Scientist: The target is a PLAT domain-containing protein from Euteleostomi.

Target sequence: VLVPVKYEVIVVTGSQKGSGTDANVHITIFGVNGDSGKRRLKQKFRNLFERGSTDRFYLEILELGELKKVWIEHDSSGISPGWLVERVEITNSATGITTNFPCGKWLDKNKGDQLTWRELFPRS

Starting antibody Fv, numbered sequentially along each chain: VH: QVQLVQSGAEVKKPGASVKVSCKAFGYTFTDYQIHWVRQAPGQGLEWVGWIATDEDFTNYAQKFQGRVTMTRDTSISTAYMELSRLRSDDTAVYYCARDTLLRYSPNVLAYWGQGTMVTVSS VL: DIQMTQSPSSVSASVGDRVTIACRASQSVGNYFNWYQQRPGKAPQLLIYAASRLQSGVPSRFSGSGSGTDFTLTINSLQPEDFATYYCQQKKQYPYTFGGGTKLEIK

Backbone model:
Amino acid sequence: VLVPVKYEVIVVTGSQKGSGTDANVHITIFGVNGDSGKRRLKQKFRNLFERGSTDRFYLEILELGELKKVWIEHDSSGISPGWLVERVEITNSATGITTNFPCGKWLDKNKGDQLTWRELFPRS
Amino acid sequence: QVQLVQSGAEVKKPGASVKVSCKAFGYTFTDYQIHWVRQAPGQGLEWVGWIATDEDFTNYAQKFQGRVTMTRDTSISTAYMELSRLRSDDTAVYYCARDTLLRYSPNVLAYWGQGTMVTVSS
Amino acid sequence: DIQMTQSPSSVSASVGDRVTIACRASQSVGNYFNWYQQRPGKAPQLLIYAASRLQSGVPSRFSGSGSGTDFTLTINSLQPEDFATYYCQQKKQYPYTFGGGTKLEIK
């Protein structure tokens, strides 16, 4: 029987001019035991995903086991939706095991490969 | 500036409990975790656990599971650590420390309280 | 638990010397690795985070290197105020373990 665990999700936005986003951001976290489903990354009364920011979220998810990948995305809403994601870092708060998901790429309809989503994989 | 101020020294008998406080100044208390680290006399550092301050969510080192309780009161920007069923080897200085979200290494312990000596003697 | 092994346990050196302190993790911690300085009677202070990045206000004579399992703290041109105990720490997983410390004594 899988039990709920809080995952600490840390998202690092690039520091280049224009890196922040006003769009709605979602994450899906995949592990050997299943996935989180699509989760909105939002906090009341906070300006999230600003240029150069590091933002922390706690998500309650049925235990995923070893993390395999994440899907990070935005919906291109708002005035300045393009987003440079440096990396995502996820900690299983029950075990403290931290997994890093480097990105370093734009999620922007008007830049590079023009994707507003990224599939990210762990690096040690 | 960021400052963590801890409660005063405590002397306890084995079997008792102790509750140490850590009051935060100079930042938004609910933005950061509070970690607890202890140091027995003449010994090294030992991580006890942490508490999230924006909700009542804790993680304890397994060694302390069942004996430690961490709480916080956001109205006075204060975190607490209570250790029960004390024994002589719990004698140590207990530090609170705030984490810091640095872009290259989140969860680093950049700001520490002055420490609280807890002595357990029969 | 990830064991953090520091060497040496103590070192005695003169002002102006270069001192190197080693720390080995029992398994890879990537760059989830910090160095702390603790002066006698004081709380620890963060020196280096992410293995090699200096904390704000730390003199440039301190440097850190390594990744994975083998890490080194170097103090160039040792100063009298560097008399302290130095601890490594991993933050890859719980419990966040510290090394046993290296006491630096200045002749």

All structures and binding outcomes here are computed rather than measured.

Should the first trial, light Y94R, be considered a downgrade from the starting design?

Colleague: Yes, a large predicted downgrade. Light Y94, in CDR-L3, rests against target S93, T95 and G96, and its backbone hydrogen-bonds to that of T95. With arginine, the complex cannot be placed reliably. I infer that this small target loop suits a flat ring better than a flexible, charged chain. The starting design remains the parent.

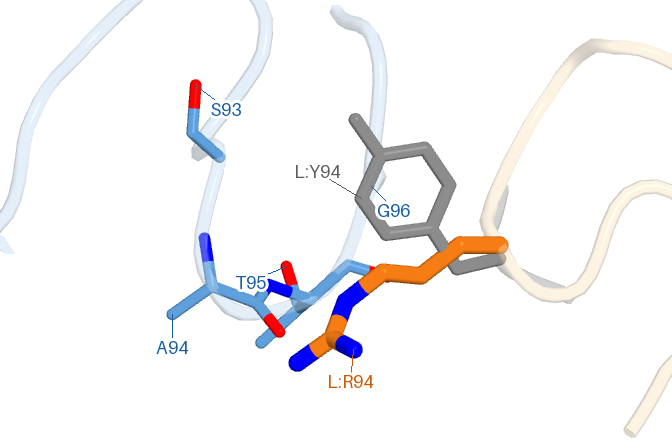
Light Y94R laid onto the parent's pose, with the old side chain gray, the new one orange and target S93, A94, T95 and G96 blue. Only one of the repeated predictions is pictured each time, with dashes for its possible hydrogen bonds; a bond that most other predictions lack is treated as absent in the text.

Scientist: Would heavy L102Y + light K91R make the antibody worse at binding or better?

Colleague: Better, by prediction, and both changes enter the parent. In CDR-L3, light K91 only grazes target T98, whereas arginine forms a salt bridge with target E89. In CDR-H3, heavy 102 trades a faint contact with target R87 for one with T54, and neighboring heavy L101 gains a backbone hydrogen bond to T54. Arginine's forked tip pairs well with a carboxylate, but this trial cannot divide the credit.

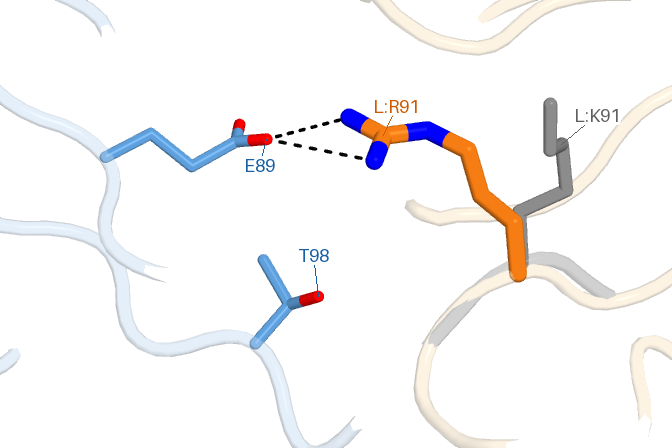
Light K91R with target E89 and T98.

Scientist: Does heavy F57R + heavy Y104R weaken or strengthen the grip on the target?

Colleague: It greatly weakens the predicted grip, so the parent stays. Heavy F57, in CDR-H2, lies against target K6, Y58 and S93, while heavy Y104, in CDR-H3, just brushes target R87. The variant has no dependable pose from which to read contacts. Both changes put positive charge near a positive target residue, so repulsion is plausible, but either could be responsible.

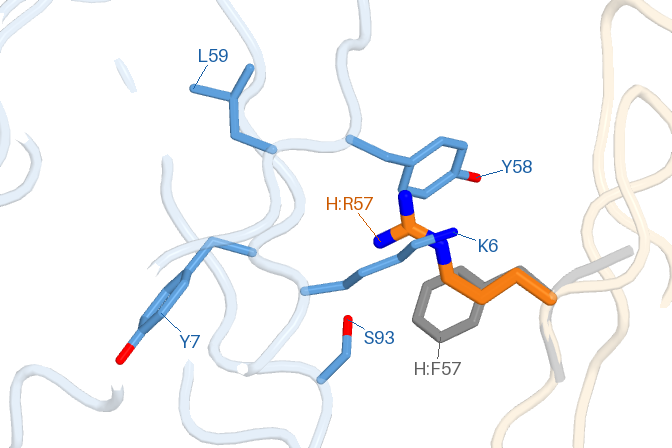
Heavy F57R laid onto the parent's pose, with target K6, Y7, Y58, L59 and S93.

Scientist: Would light Y94R hurt how the current parent sticks to the target?

Colleague: Yes, it is predicted to hurt badly, and it is dropped. The ring that covers target S93, T95 and G96 is gone, and again no trustworthy arrangement emerges. The parent's added salt bridge nearby apparently cannot compensate.

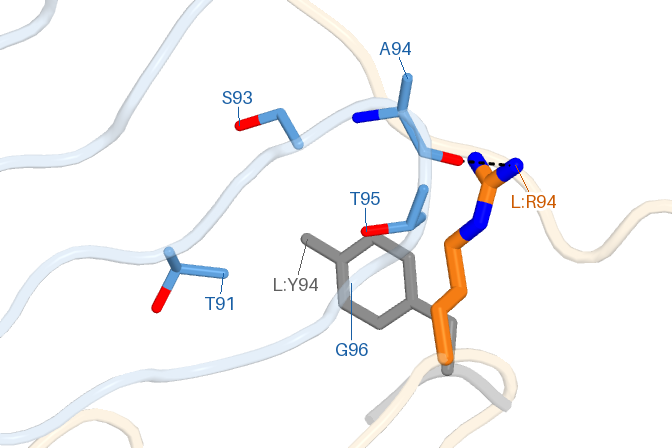
Light Y94R with target T91 and S93 through G96.

Scientist: Is heavy D31R a downgrade from the parent?

Colleague: No, a predicted upgrade, and it is carried forward. Heavy D31, in CDR-H1, makes a salt bridge with target R46. Arginine gives that up and only skims target R46, T54 and R56. These contacts do not explain the gain, and charge alone would suggest the opposite.

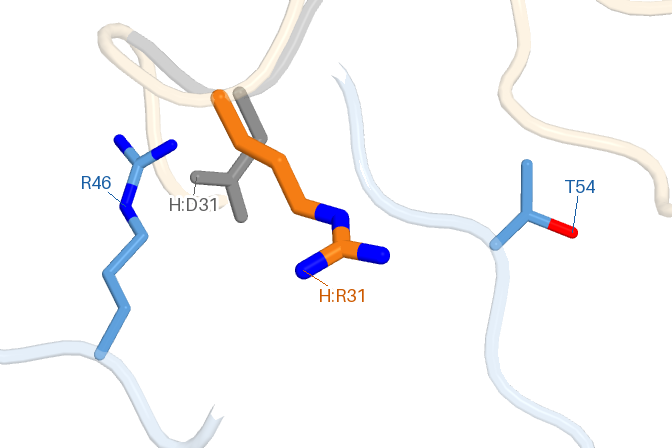
Heavy D31R with target R46 and T54.

Scientist: Hypothetically, would heavy F57L + light Q93Y make binding worse or better?

Colleague: Far worse in the model, so neither is kept. Leucine at heavy 57 still meets target K6 and Y58 but no longer reaches S93. Light 93, in CDR-L3, leans on target I97 with either side chain. Elsewhere, heavy W50 loses target Y58, and light K92 loses its backbone pairing with target T98, although other hydrogen bonds appear. Losing the heavy ring may loosen the cluster around target Y58, but the light change could also contribute.

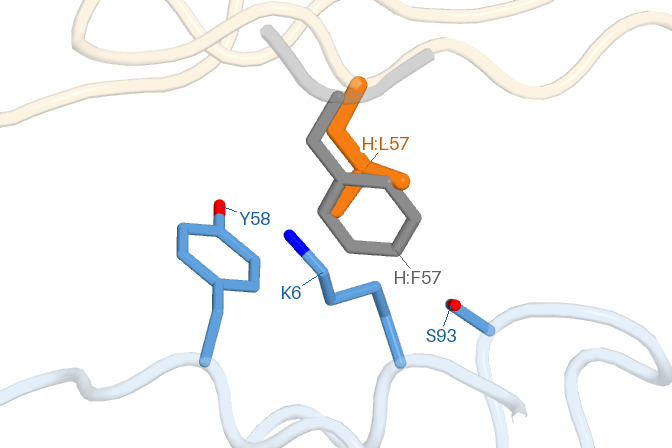
Heavy F57L with target K6, Y58 and S93.

Scientist: Does heavy T30Q + heavy P106L loosen or tighten the hold?

Colleague: It loosens the computed hold sharply, and the parent stands. In CDR-H1, heavy 30 keeps its backbone hydrogen bond to target R46 but loses the one from its side chain. In CDR-H3, leucine at heavy 106 retains proline's contacts with target I10 and E89 and adds R87, while heavy R103 comes off target V12. Proline restricts the backbone, so replacing it might shift the loop, though neither change is isolated here.

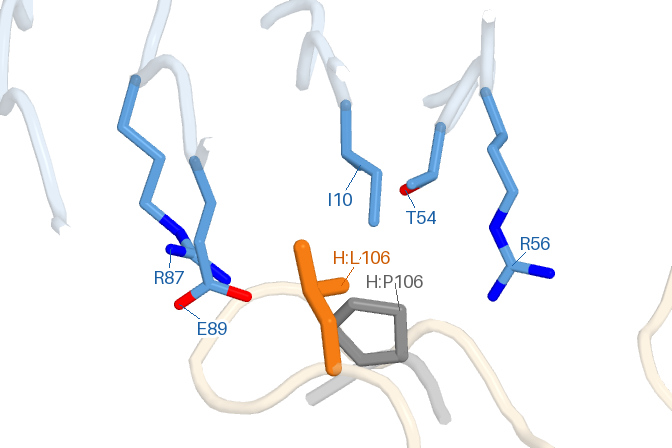
Heavy P106L with target I10, T54, R56, R87 and E89.

Scientist: Would light R53Y hurt binding?

Colleague: No, no real effect is expected, and the parent keeps arginine. This CDR-L2 position makes no lasting contact with the target as either residue. Light Y32 picks up a hydrogen bond to the backbone of target N100, without evident benefit.

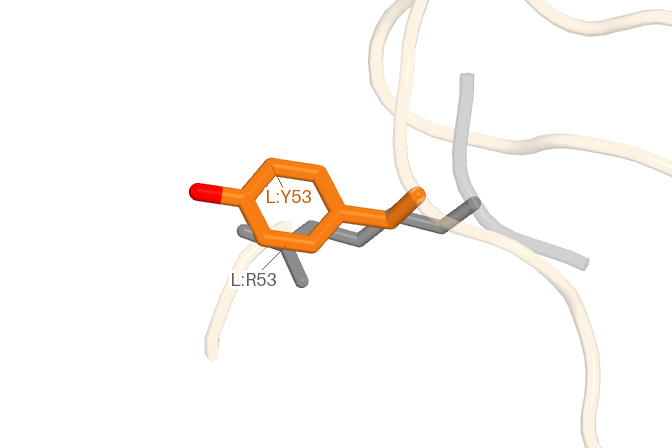
Light R53Y, with no target residue near enough to draw.

Scientist: Should heavy P106Q count as a step down from the parent?

Colleague: Yes, a predicted step down, so proline stays. Glutamine still sits against target I10 and E89 and adds a hydrogen bond to E89, as does light Y32. However, heavy N107 loses its hydrogen bond to target E8. Both variants that replace this proline lose a contact elsewhere in CDR-H3, which suggests that it holds the loop in a useful shape.

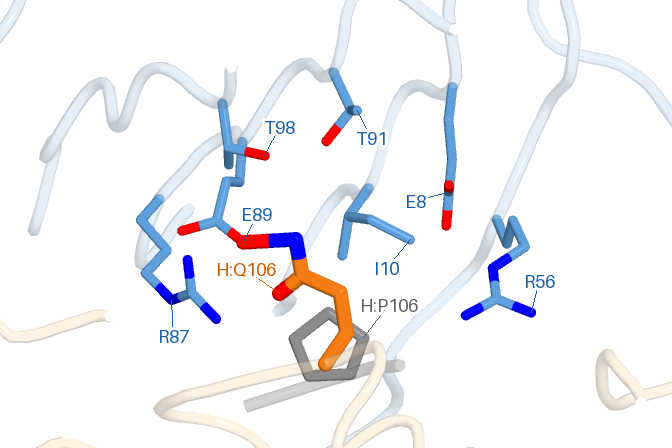
Heavy P106Q with nearby target residues, including E8, I10 and E89.

Scientist: Would the antibody bind worse or better with heavy A52E + heavy S105F?

Colleague: Much worse, according to the prediction, and both are discarded. Heavy A52, in CDR-H2, sets its methyl group against target Y58, and heavy S105, in CDR-H3, has only a glancing contact with target R87. The variant's placement is too uncertain to describe. Both replacements are much larger, so crowding is possible, as is a cost for burying glutamate's charge, but I cannot tell which change matters.

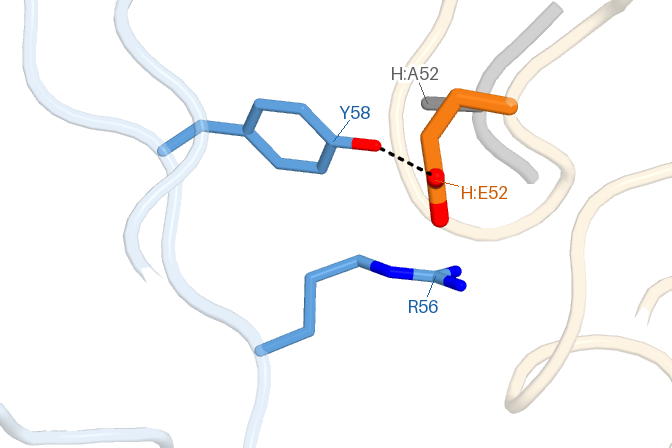
Heavy A52E with target R56 and Y58.

Scientist: Does heavy N59Y weaken or strengthen the grip?

Colleague: Neither, the modelled grip is essentially unchanged, and the change is not adopted. Asparagine at this CDR-H2 position touches target S93, while tyrosine touches the adjacent A94. That looks like an even trade along the same target loop.

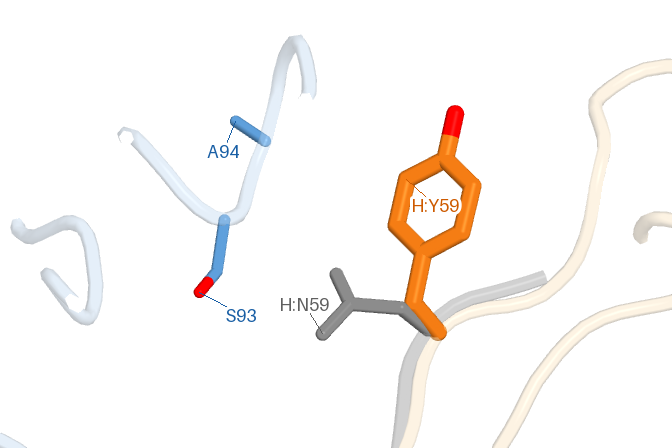
Heavy N59Y with target S93 and A94.

Scientist: Would light R91Y hurt how the antibody sticks?

Colleague: Yes, it is predicted to hurt, so arginine remains. The salt bridge with target E89 disappears, and tyrosine finds no steady partner. Heavy T30 also loses its backbone hydrogen bond to target R46. Light Y32 gains a hydrogen bond to target E89, but that seems a poor substitute for the charge pair. This supports a real contribution from light R91, while leaving the value of heavy Y102 open.

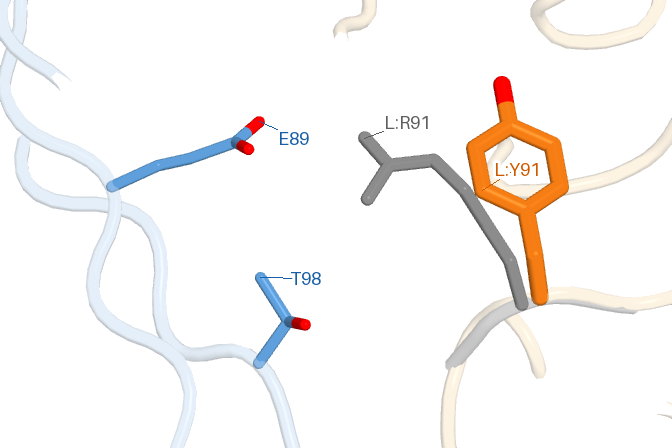
Light R91Y with target E89 and T98.

Scientist: With heavy R31 now in the parent, is light Y94R a downgrade?

Colleague: Yes, a downgrade in the prediction, and tyrosine is retained. This time the contacts can be read. Where tyrosine spans target S93, T95 and G96, arginine rests only on G96, and the backbone hydrogen bond moves from T95 to G96. Heavy N59 also comes away from target S93. New hydrogen bonds from light Y32 and K92 do not appear to offset the narrower coverage.

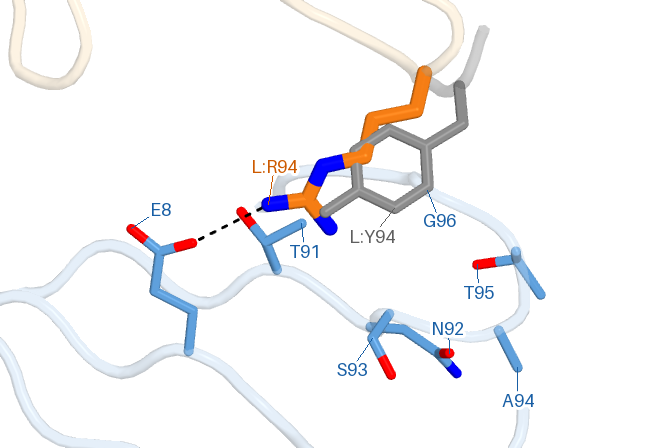
Light Y94R with target E8 and T91 through G96.

Scientist: Would heavy F57W make binding worse or better?

Colleague: Neither, as modelled, so phenylalanine stays. Tryptophan meets the same target K6, Y58 and S93, suggesting that either aromatic side chain can fill this space. Nearby, heavy N59 loses target S93, and light Y94 exchanges its contacts with target T95 for packing against T91 and a backbone bond to G96. That bond's move to G96 therefore need not be harmful in itself.

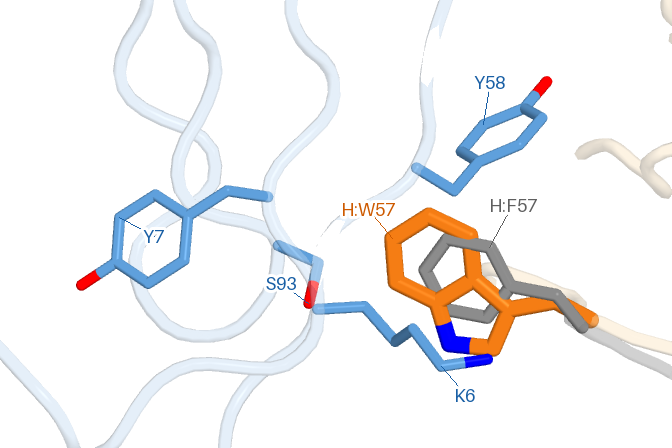
Heavy F57W with target K6, Y7, Y58 and S93.

Scientist: Is the grip weaker or stronger with light Y94N?

Colleague: The predicted grip is far weaker, and the parent is unchanged. Like arginine, asparagine contacts only target G96, through packing and a backbone hydrogen bond, giving up S93 and T95. Heavy N59 switches from packing against target S93 to bonding with its backbone. Since a small neutral residue also fares poorly, the missing tyrosine ring is a likelier common cause than charge.

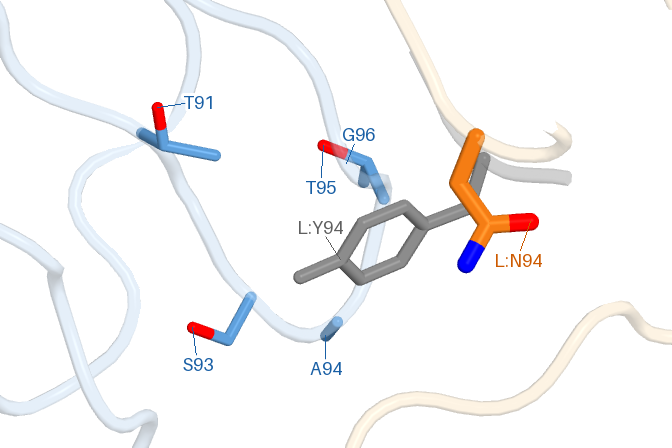
Light Y94N with target T91 and S93 through G96.

Scientist: Would light Y96W hurt the hold on the target?

Colleague: No, it is actually expected to help, and it joins the parent. Neither residue at this CDR-L3 position touches the target consistently. Light Y32 gains a hydrogen bond to the backbone of target N100, but that also appears with light R53Y, to no advantage. Heavy D99 comes close to target E8, a normally unfavorable pairing of negative charges. The larger ring might support neighboring loops, but the contacts leave the gain unexplained.

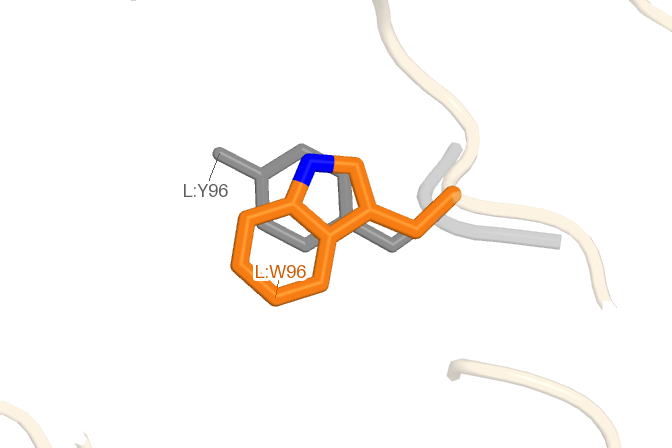
Light Y96W, with no target residue near enough to draw.

Scientist: Which design comes out best overall?

Colleague: The one carrying heavy D31R + heavy L102Y + light K91R + light Y96W. It is predicted to bind far better than the starting design, and its interface is modelled with confidence.

Final sequence: VH: QVQLVQSGAEVKKPGASVKVSCKAFGYTFTRYQIHWVRQAPGQGLEWVGWIATDEDFTNYAQKFQGRVTMTRDTSISTAYMELSRLRSDDTAVYYCARDTLYRYSPNVLAYWGQGTMVTVSS VL: DIQMTQSPSSVSASVGDRVTIACRASQSVGNYFNWYQQRPGKAPQLLIYAASRLQSGVPSRFSGSGSGTDFTLTINSLQPEDFATYYCQQRKQYPWTFGGGTKLEIK

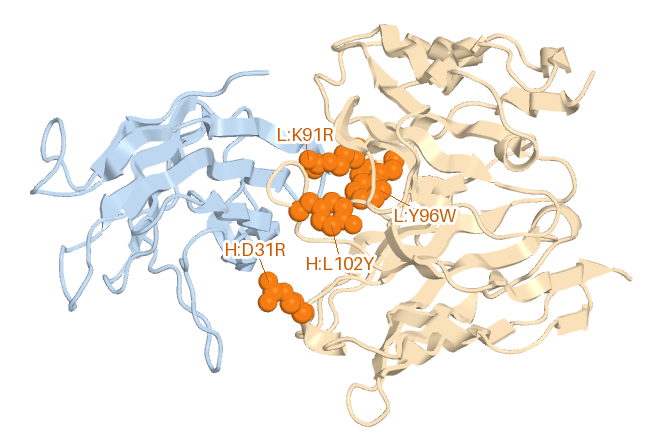
The whole final complex, with the target pale blue, the antibody pale orange and the side chains that differ from the start as orange spheres.

Scientist: What does this target want from a binder?

Colleague: The predictions favor aromatic cover at two places. One is light Y94 over target S93, T95 and G96. The other is phenylalanine or tryptophan at heavy 57, which surrounds target Y58 together with heavy W50 and the small A52.

On the target's strands, they favor complementary charges, with light R91 against target E89 the best supported. Heavy E55 pairs with target K6 and heavy D99 with target R56, though no trial changes either. Also untested are the hydrogen bonds from heavy Q33 and N107 to target E8 and the backbone pairing of light K92 with target T98. Proline is preferred at heavy 106, over target I10, probably for loop shape.

They also favor tryptophan at light 96 and arginine at heavy 31, for unclear reasons, although in the final complex heavy R31 lies against target R46 and its backbone bonds to target R56. Light 53 and heavy 59 accept tyrosine without gain.

The predictions argue against swapping light Y94 for arginine or asparagine, removing the light R91 salt bridge, or giving up heavy P106 for an extra hydrogen bond. With less certainty, because the changes come in pairs, they also discourage nonaromatic residues at heavy 57 and a larger, charged residue at heavy 52.